Side-chain edits in a nanobody against an Acidobacteriota dehydrogenase domain protein

Target sequence: MLLLGVAYKKDINDVRESPALSIIDRLRAKGADVRYHDPFVEEVRFDDSHTEGGGEALRSVELTDAELKAADCVVIVTDHSGIDYHHVTALAPLIVDTRNALNGDLRRASRARIIRL

Starting nanobody sequence: QVQLVESGGGSVQAGGSLRLSCAASGTKLDRYLVGWFRQAPGKEREGVAALLTFIDEPYYADSVKGRFTVSLDNAKNTVYLQMNSLKPEDTALYYCAAVKVLPGPSEPSGVEEYWGQGTQVTVSA

A model of the two together, with the target as the first chain:
């Protein structure tokens, strides 16, 4: 599973109060293979033990052809203007759009299965 | 064989409530995105609510936030849509769909998607 956007709001690098971090943490705790891409957030930390120097870290992956094709599901959590959604819709097998980030032209041209809210 | 069966539709006055059910057989819904969709006559099908069942994470369309609630009963293998404060604009044929989002490590590639037949909701002024 690949999450697009982990920032709290569009086009910022603040992850405080972000639901995406809770989603990633809960998915990983249940053994899911979870990655994220966010052009504004290079690294996030998950620290159930709250040790000094931080806990486990996850780094933003690049949106390569290989990453998109290998993802079982792409979930859009934060709509960032820097994300190439045409590239995503051309290569991902399944997209869950929770932010209405994909416009009608993208959805109609998409090779992916799109679940839009 | 996976099947989804919707129920709980009907007619109600504006301001009323209904609870839709999506009962699954042939699979457990705990590794799916389960979505509720609706289509009114002359309109495109639109997403209403969805639940990432694995972690019990809900998503809602802006038009229904605060009025609709999606939930899973694991014991009954059923996803519910509780619809409160219903409006005439909510009149539509409501469908559930389940899309497998967390396949096992050795499961086949490809999109695994199931749809119910739909249940009618009619809200009169």
């Amino acid at each position: 599973m690949l999450l697009l956007g982990v920032a709290y709001k569009k086009d910022i690098n603040d992850v405080r109060e972000s639901p995406a971090l809770s989603i990633i943490d809960r998915l990983r705790a249940k053994g899911a293979d979870v990655r994220y891409h966010d052009p504004f957030v290079e690294e996030v930390r998950f620290d159930d033990s709250h040790t000094e120097g931080g806990g486990e870290a996850l780094r933003s992956v690049e949106l390569t052809d290989a990453e998109l094709k290998a993802a079982d599901c792409v979930v859009i959590v934060t709509d960032h203007s820097g994300i190439d959604y045409h590239h995503v819709t051309a290569l991902a097998p399944l997209i869950v759009d929770t932010r209405n980030a994909l416009n009608g032209d993208l959805r109609r041209a998409s090779r992916a299965r799109i679940i839009r809210l | 064989q996976v099947q989804l069966v919707e129920s709980g539709g009907g007619s109600v006055q504006a301001g009323g409530s209904l609870r839709l059910s999506c009962a699954a057989s042939g699979t457990k819904l705990d590794r799916y995105l389960v979505g509720w969709f609706r289509q009114a006559p002359g309109k495109e099908r639109e997403g209403v609510a969805a639940l990432l069942t694995f972690i019990d994470e809900p998503y809602y369309a802006d038009s229904v936030k605060g009025r609709f609630t999606v939930s899973l009963d694991n014991a009954k293998n059923t996803v519910y849509l509780q619809m409160n404060s219903l409006k005439p604009e909510d009149t539509a044929l409501y469908y559930c769909a389940a899309v497998k989002v967390l396949p096992g490590p050795s499961e086949p590639s490809g999109v695994e998607e199931y749809w119910g037949q739909g249940t009618q909701v009619t809200v009169s002024a």

The target was a UDP-glucose/GDP-mannose dehydrogenase C-terminal domain-containing protein from Acidobacteriota. Its site combined a helix bearing Ile23, Arg26, Leu27 and Lys30 with a nonpolar strand surface comprising Met1, Cys73, Leu94, Val96 and Ile115. The 125-residue nanobody initially placed its second binding loop, CDR2, against the helix and target Leu117. CDR3 covered much of the strand surface and reached target Asp72 and Arg113.

Residues are numbered sequentially along each chain, not by an antibody scheme. All structures and outcomes came from computation, and none was measured experimentally.

The mutant L52N/F54L/L102P was predicted to bind far more loosely than the starting design, which remained the running best. Originally, binder Leu52 had grazed target Met1 and Leu27, Phe54 had rested against target Leu27 and Lys30, and Leu102 had met target Met1. The mutant could not be placed reliably on the target, so its contacts offered no way to divide the blame.

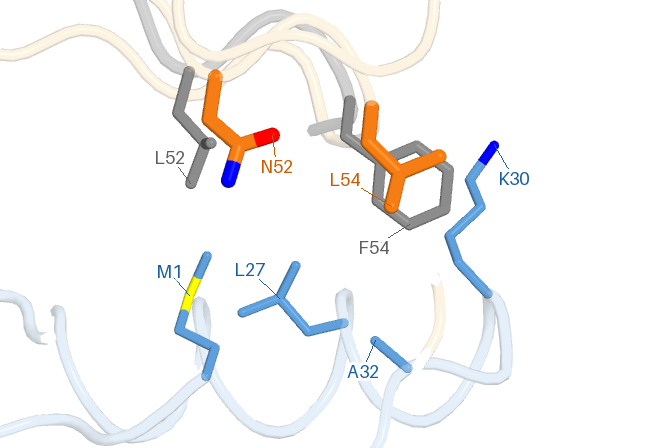
F54L and L52N near target Met1, Leu27 and Lys30, with old side chains gray, new ones orange and target residues blue. Dashes in these pictures mark polar contacts in a single prediction; a bond that most other predictions lack is treated as absent in the text.

Relative to the running best, V99I/P103R was predicted to bind better, and both edits were carried forward. Binder Ile99 kept valine's contacts with target Leu94 and Ile115, while Arg103 replaced proline against target Asp72. Binder Leu33 lost its contact with target Ile115. An extra carbon on a nonpolar patch and a positive charge near an acid were both plausible benefits, but their effects were not separated.

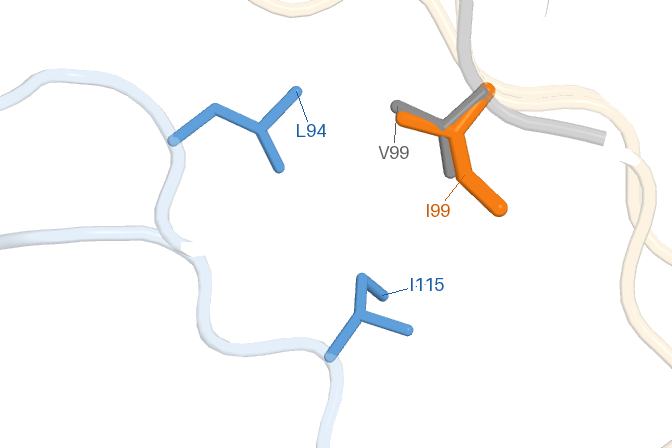
V99I beside target Leu94 and Ile115.

When F54L was made alone, the nanobody was expected to bind better, and this mutant became the running best. Binder Leu54 still lay against target Lys30, although phenylalanine's contact with target Leu27 and a backbone hydrogen bond to Lys30 were gone. Binder Leu52 now settled onto target Leu27, suggesting that a smaller neighbor gave it room. The first mutant's loss therefore probably involved L52N or L102P.

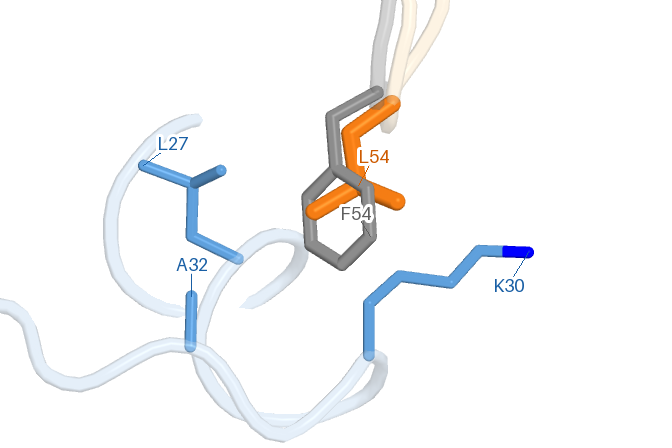
F54L beside target Leu27, Lys30 and Ala32.

I99S underperformed the running best in the prediction and was discarded. Where binder Ile99 had engaged target Leu94 and Ile115, serine only brushed Leu94. Contacts also disappeared between binder Ala50 and target Leu117, and between binder Val111 and target Arg113. A short polar side chain apparently left this hydrophobic patch poorly covered.

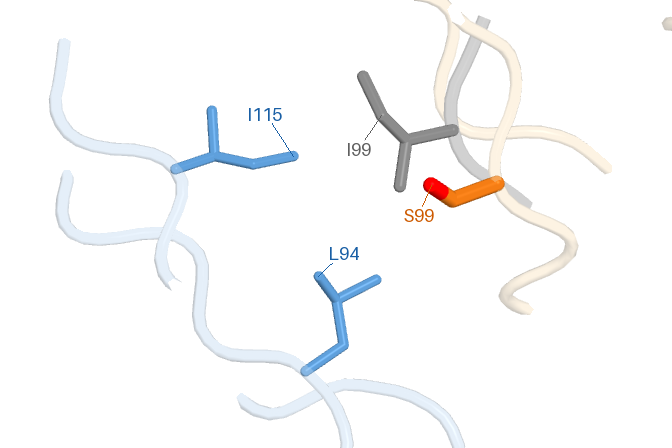
I99S beside target Leu94 and Ile115.

With L52F/R103T, the modelled interaction was undermined, and neither edit was kept. Binder Phe52 retained leucine's contact with target Met1 but exchanged target Leu27 for Val75. In the running best, binder Arg103 by now formed a salt bridge and a backbone hydrogen bond with target Asp72, whereas threonine offered only a hydrogen bond. Binder Val111 also left target Arg113. Either edit could have been responsible.

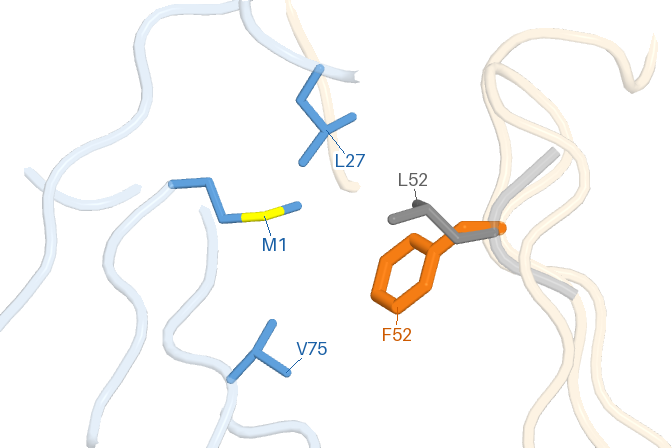
L52F among target Met1, Leu27 and Val75.

A50V/I55E/V111R gave a far looser predicted complex than the running best and was rejected. Binder Val50 touched target Leu117 as alanine had. Binder Ile55 had spanned target Ile23, Arg26 and Leu27, but glutamate kept only the Arg26 contact, without its backbone hydrogen bond, and formed a salt bridge with target Lys30. Arginine at binder position 111 brought a positive charge against target Arg113, where valine had been neutral. The nanobody shifted, gaining a salt bridge from its Glu44 to target Arg116. The new ion pairs apparently could not offset lost nonpolar contact and charge repulsion.

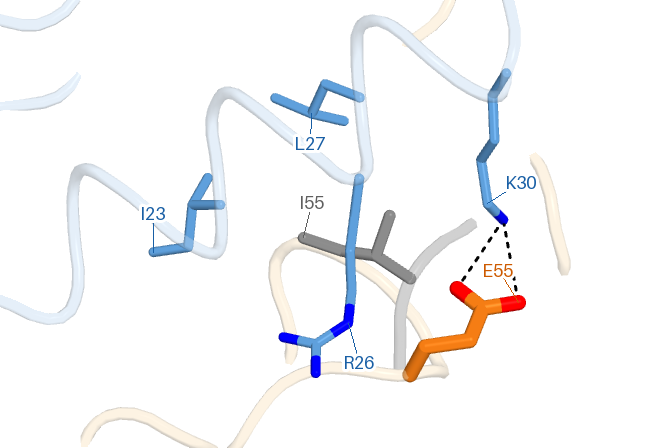
I55E beside target Ile23, Arg26, Leu27 and Lys30.

Compared with the running best, Y59F/L102V/R103K was predicted to bind about the same and was not adopted. Binder Phe59 preserved tyrosine's contacts with target Thr98 and Leu117 and added Ile23, while binder Gly47 gained a backbone hydrogen bond with target Arg116. The shorter binder Val102 scarcely reached target Met1, and Lys103 met target Asp72 without arginine's salt bridge or hydrogen bond. Gains and losses may have cancelled.

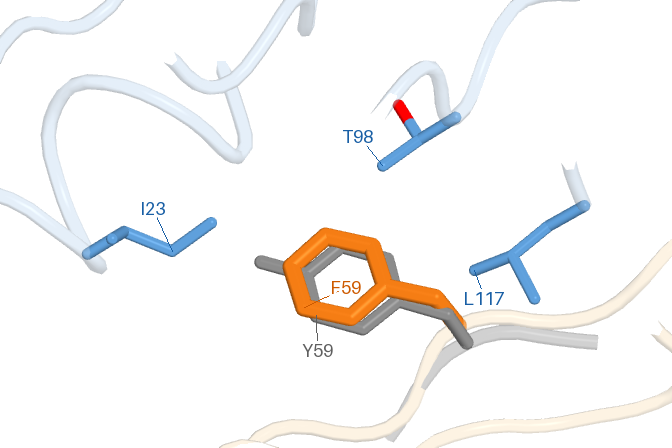
Y59F beside target Ile23, Thr98 and Leu117.

When L52Q/E57Q/R103N was made, the nanobody was expected to bind about equally well, so the running best stood. Binder Gln52 held target Met1 but lost Leu27, Gln57 held target Ile23 but lost the salt bridge to Arg26, and Asn103 made no lasting contact. In a shifted pose, binder Leu54 and Ile55 lost helix contacts, while binder Tyr59 reached target Val75. Target Arg99 paired with binder Asp62, though it also lay near the like charge of binder Lys65. The rearrangement may have compensated for the lost salt bridges.

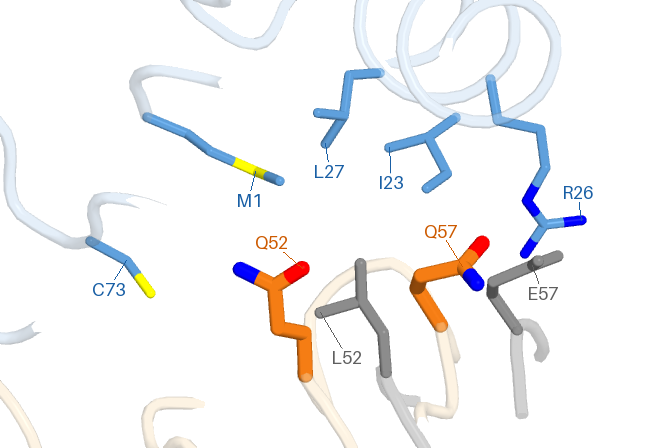
L52Q and E57Q with target Met1, Ile23, Arg26 and Leu27.

E57Y/I99L/V101N fell below the running best in predicted binding and was dropped. Binder Tyr57 stayed on target Ile23 but could not replace glutamate's salt bridge with Arg26. Binder Leu99, branched differently from isoleucine, kept target Ile115 and lost Leu94. Binder Asn101 abandoned valine's partners, target Met1 and Cys73, for a hydrogen bond to the backbone of target Asp72. Each edit gave something up, so none could be singled out.

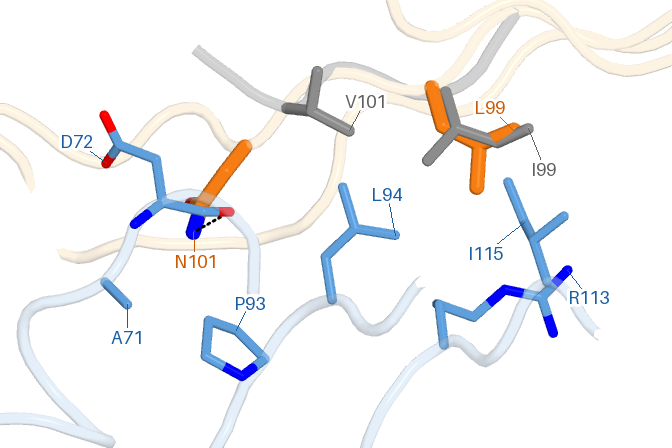
V101N and I99L near target Asp72, Leu94 and Ile115, with the old binder laid onto the new pose.

Owing to L33I/L54S/R103E, the computed interaction weakened, and the mutant was set aside. Binder position 33 moved from target Val96 to Cys73, Leu94 and Ile115, and Ser54 lost leucine's hold on target Lys30. Binder Glu103 faced target Asp72 with a like charge, presumably turning attraction into repulsion. The pose changed, adding backbone hydrogen bonds to target Lys30 but separating binder Leu52 from target Leu27 and binder Ile55 from target Ile23.

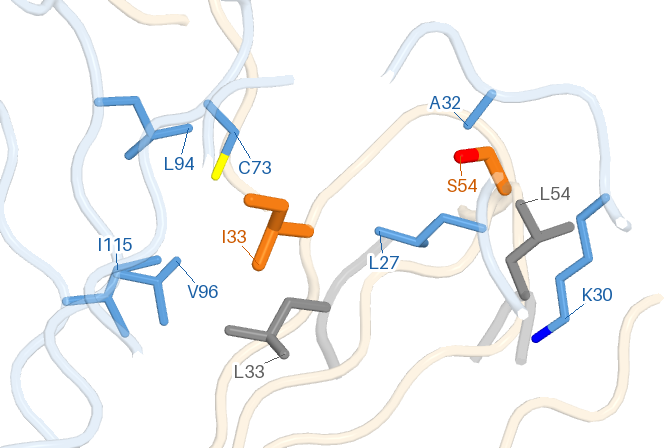
L33I and L54S with target Lys30, Cys73, Leu94, Val96 and Ile115.

K28I/T53V/D56E was predicted to bind more tightly than the running best and replaced it. None of these binder positions, 28 in CDR1 or 53 and 56 in CDR2, touched the target consistently before or after. The contacts did not explain the gain, although an effect on loop shape was possible.

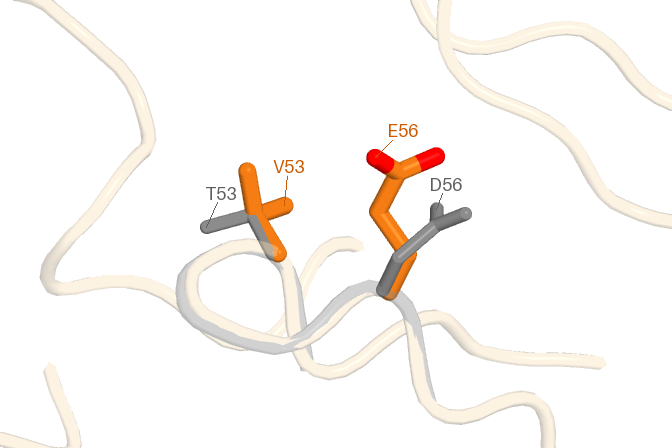
D56E and T53V, with no target residue close enough to be drawn.

Relative to this new running best, L54E/Y59R/L102D was predicted to bind far worse and was rejected. Binder Glu54 lay against target Lys30, as leucine had, without forming a salt bridge. Binder Arg59 gave up the aromatic ring's contacts with target Thr98 and Leu117 and merely skimmed Pro19 and Ile23. Binder Asp102 lost target Met1 and sat near the negative charge of target Asp72. Replacing packed surfaces with unpaired charges probably contributed to the large loss.

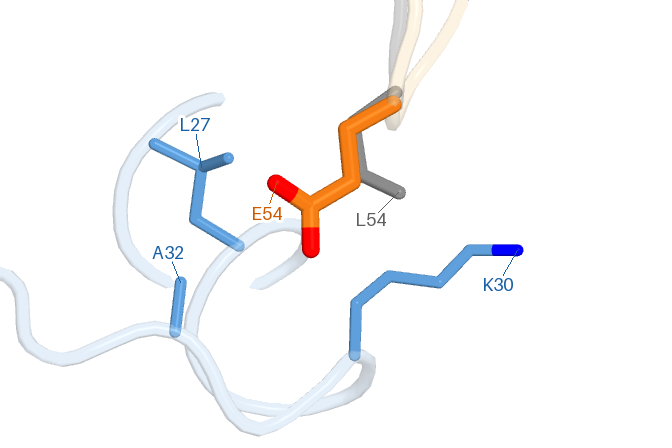
L54E beside target Leu27, Lys30 and Ala32.

With K100R alone, the nanobody was expected to bind about as well as before, and the running best was unchanged. Lysine and arginine at binder position 100 both made only glancing contact with target Leu94, consistent with little effect from an exchange that preserved charge.

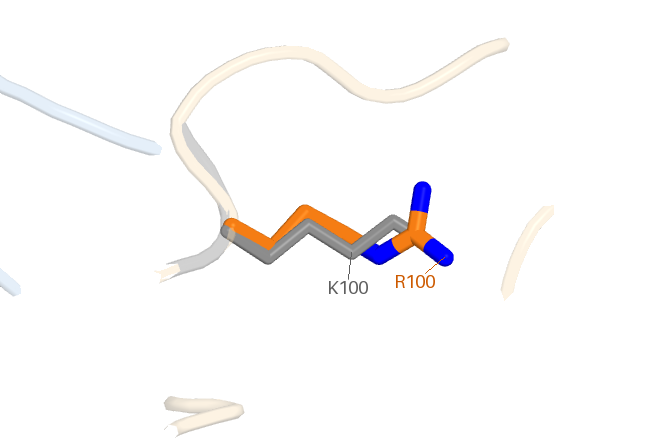
K100R, with no target residue near enough to appear.

K100R/E112I outperformed the running best in the prediction, and both edits were carried forward. Binder Arg100 still only grazed target Leu94, and neither glutamate nor isoleucine at binder position 112 made a persistent contact. Since K100R alone had been neutral, the gain pointed to E112I, either by itself or together with the arginine. No direct contact accounted for it.

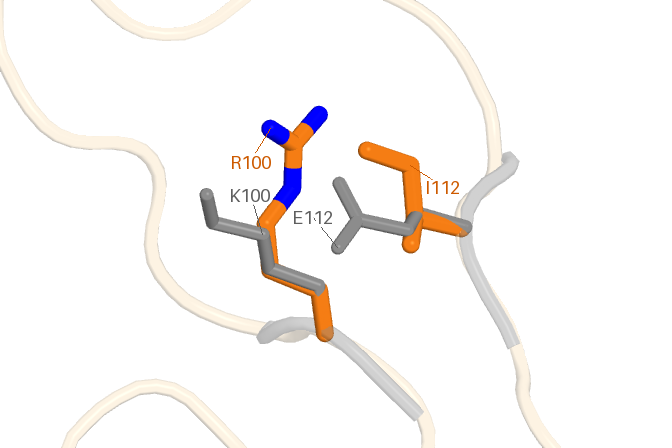
K100R and E112I, with no target residue within drawing distance.

Because of R100P/R103P, the modelled interaction was undermined, and the prolines were not kept. Binder position 100 remained marginal to target Leu94, while Pro103 touched target Asp72 without arginine's salt bridge. Farther along CDR3, Val111 lost target Pro93 and Arg113, and Glu113 no longer packed against target Arg113. Proline restricts the backbone, so these distant losses suggested a change in the loop's shape.

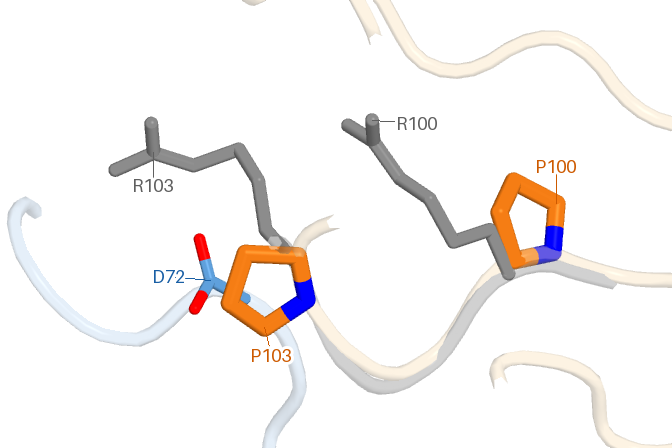
R103P and R100P with target Asp72.

L52T gave looser predicted binding than the running best and was discarded. Binder Leu52 had rested on target Leu27, whereas threonine found no stable partner. The nanobody moved, gaining contacts with target Leu94 and Val75, but its Leu54 left target Lys30 and its Ile55 left target Ile23. Threonine was perhaps too short. The longer glutamine had still reached target Met1 and had been tolerated alongside other edits, so polarity alone seemed an insufficient explanation.

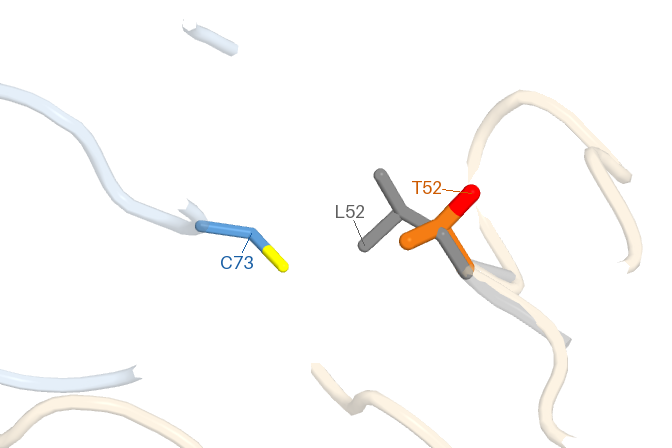
L52T with target Cys73, the old binder being laid onto the new pose.

Against the running best, L33F/L102I was predicted to bind worse and was dropped. Binder Phe33 kept leucine's contact with target Val96 and added Leu117, while Ile102 met target Met1 and Ala32 just as leucine had. The contacts left the loss unexplained, and showed that reaching more residues need not improve a prediction.

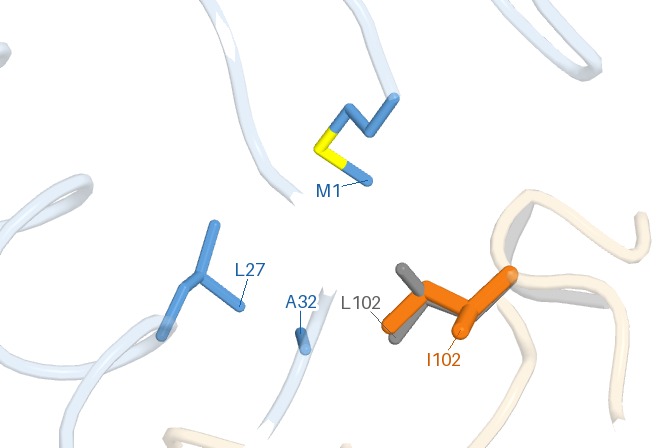
L102I beside target Met1, Leu27 and Ala32.

When V101W/V111E was made, the nanobody was expected to bind far worse, and the running best stood. Binder Trp101 retained target Met1 and Cys73 and reached Leu27, but neighboring binder Leu102 lost target Met1. Binder Glu111 gave up valine's contacts with target Pro93 and Arg113, forming no salt bridge despite its complementary charge. Crowding by tryptophan, lost packing at position 111, or both could have caused the decline.

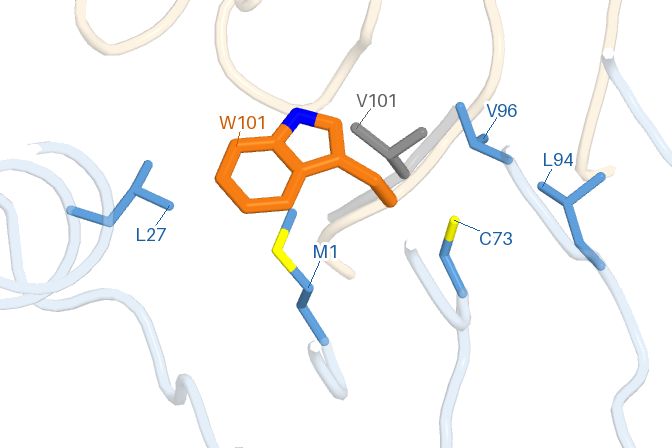
V101W among target Met1, Leu27, Cys73, Leu94 and Val96.

The best design overall carried K28I/T53V/F54L/D56E/V99I/K100R/P103R/E112I. It was predicted to bind far better than the starting nanobody, and its interface was modelled with confidence.

Final sequence: QVQLVESGGGSVQAGGSLRLSCAASGTILDRYLVGWFRQAPGKEREGVAALLVLIEEPYYADSVKGRFTVSLDNAKNTVYLQMNSLKPEDTALYYCAAIRVLRGPSEPSGVIEYWGQGTQVTVSA

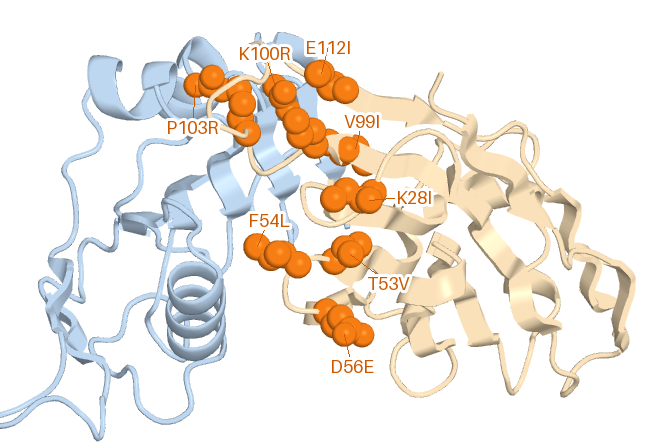
The whole final complex, with the target pale blue, the binder pale orange and side chains that differ from the start shown as orange spheres.

The predictions favored a binder that covered this target with medium-sized nonpolar side chains. Along the target helix these were binder Leu52, Leu54 and Ile55, with leucine preferred to phenylalanine at 54. Over the strands they were binder Leu33 on target Val96, Ile99 on target Leu94 and Ile115, and Val101 and Leu102 around target Met1, with binder Val111 against target Pro93 and Arg113. Aromatic rings at binder positions 37 and 59 covered target Leu117, and either tyrosine or phenylalanine appeared acceptable at 59.

The favored design also paired binder Glu57, Arg103 and Glu113 with target Arg26, Asp72 and Arg113, respectively, although the first two bridges were dispensable in one shifted pose. The clearest choices to avoid were serine at binder position 99 and threonine at 52, each tested alone. Less directly, the combined mutants argued against acids at binder positions 102 and 103, charges at 55, 59 and 111, large rings at 33, 52 and 101, and added prolines in CDR3.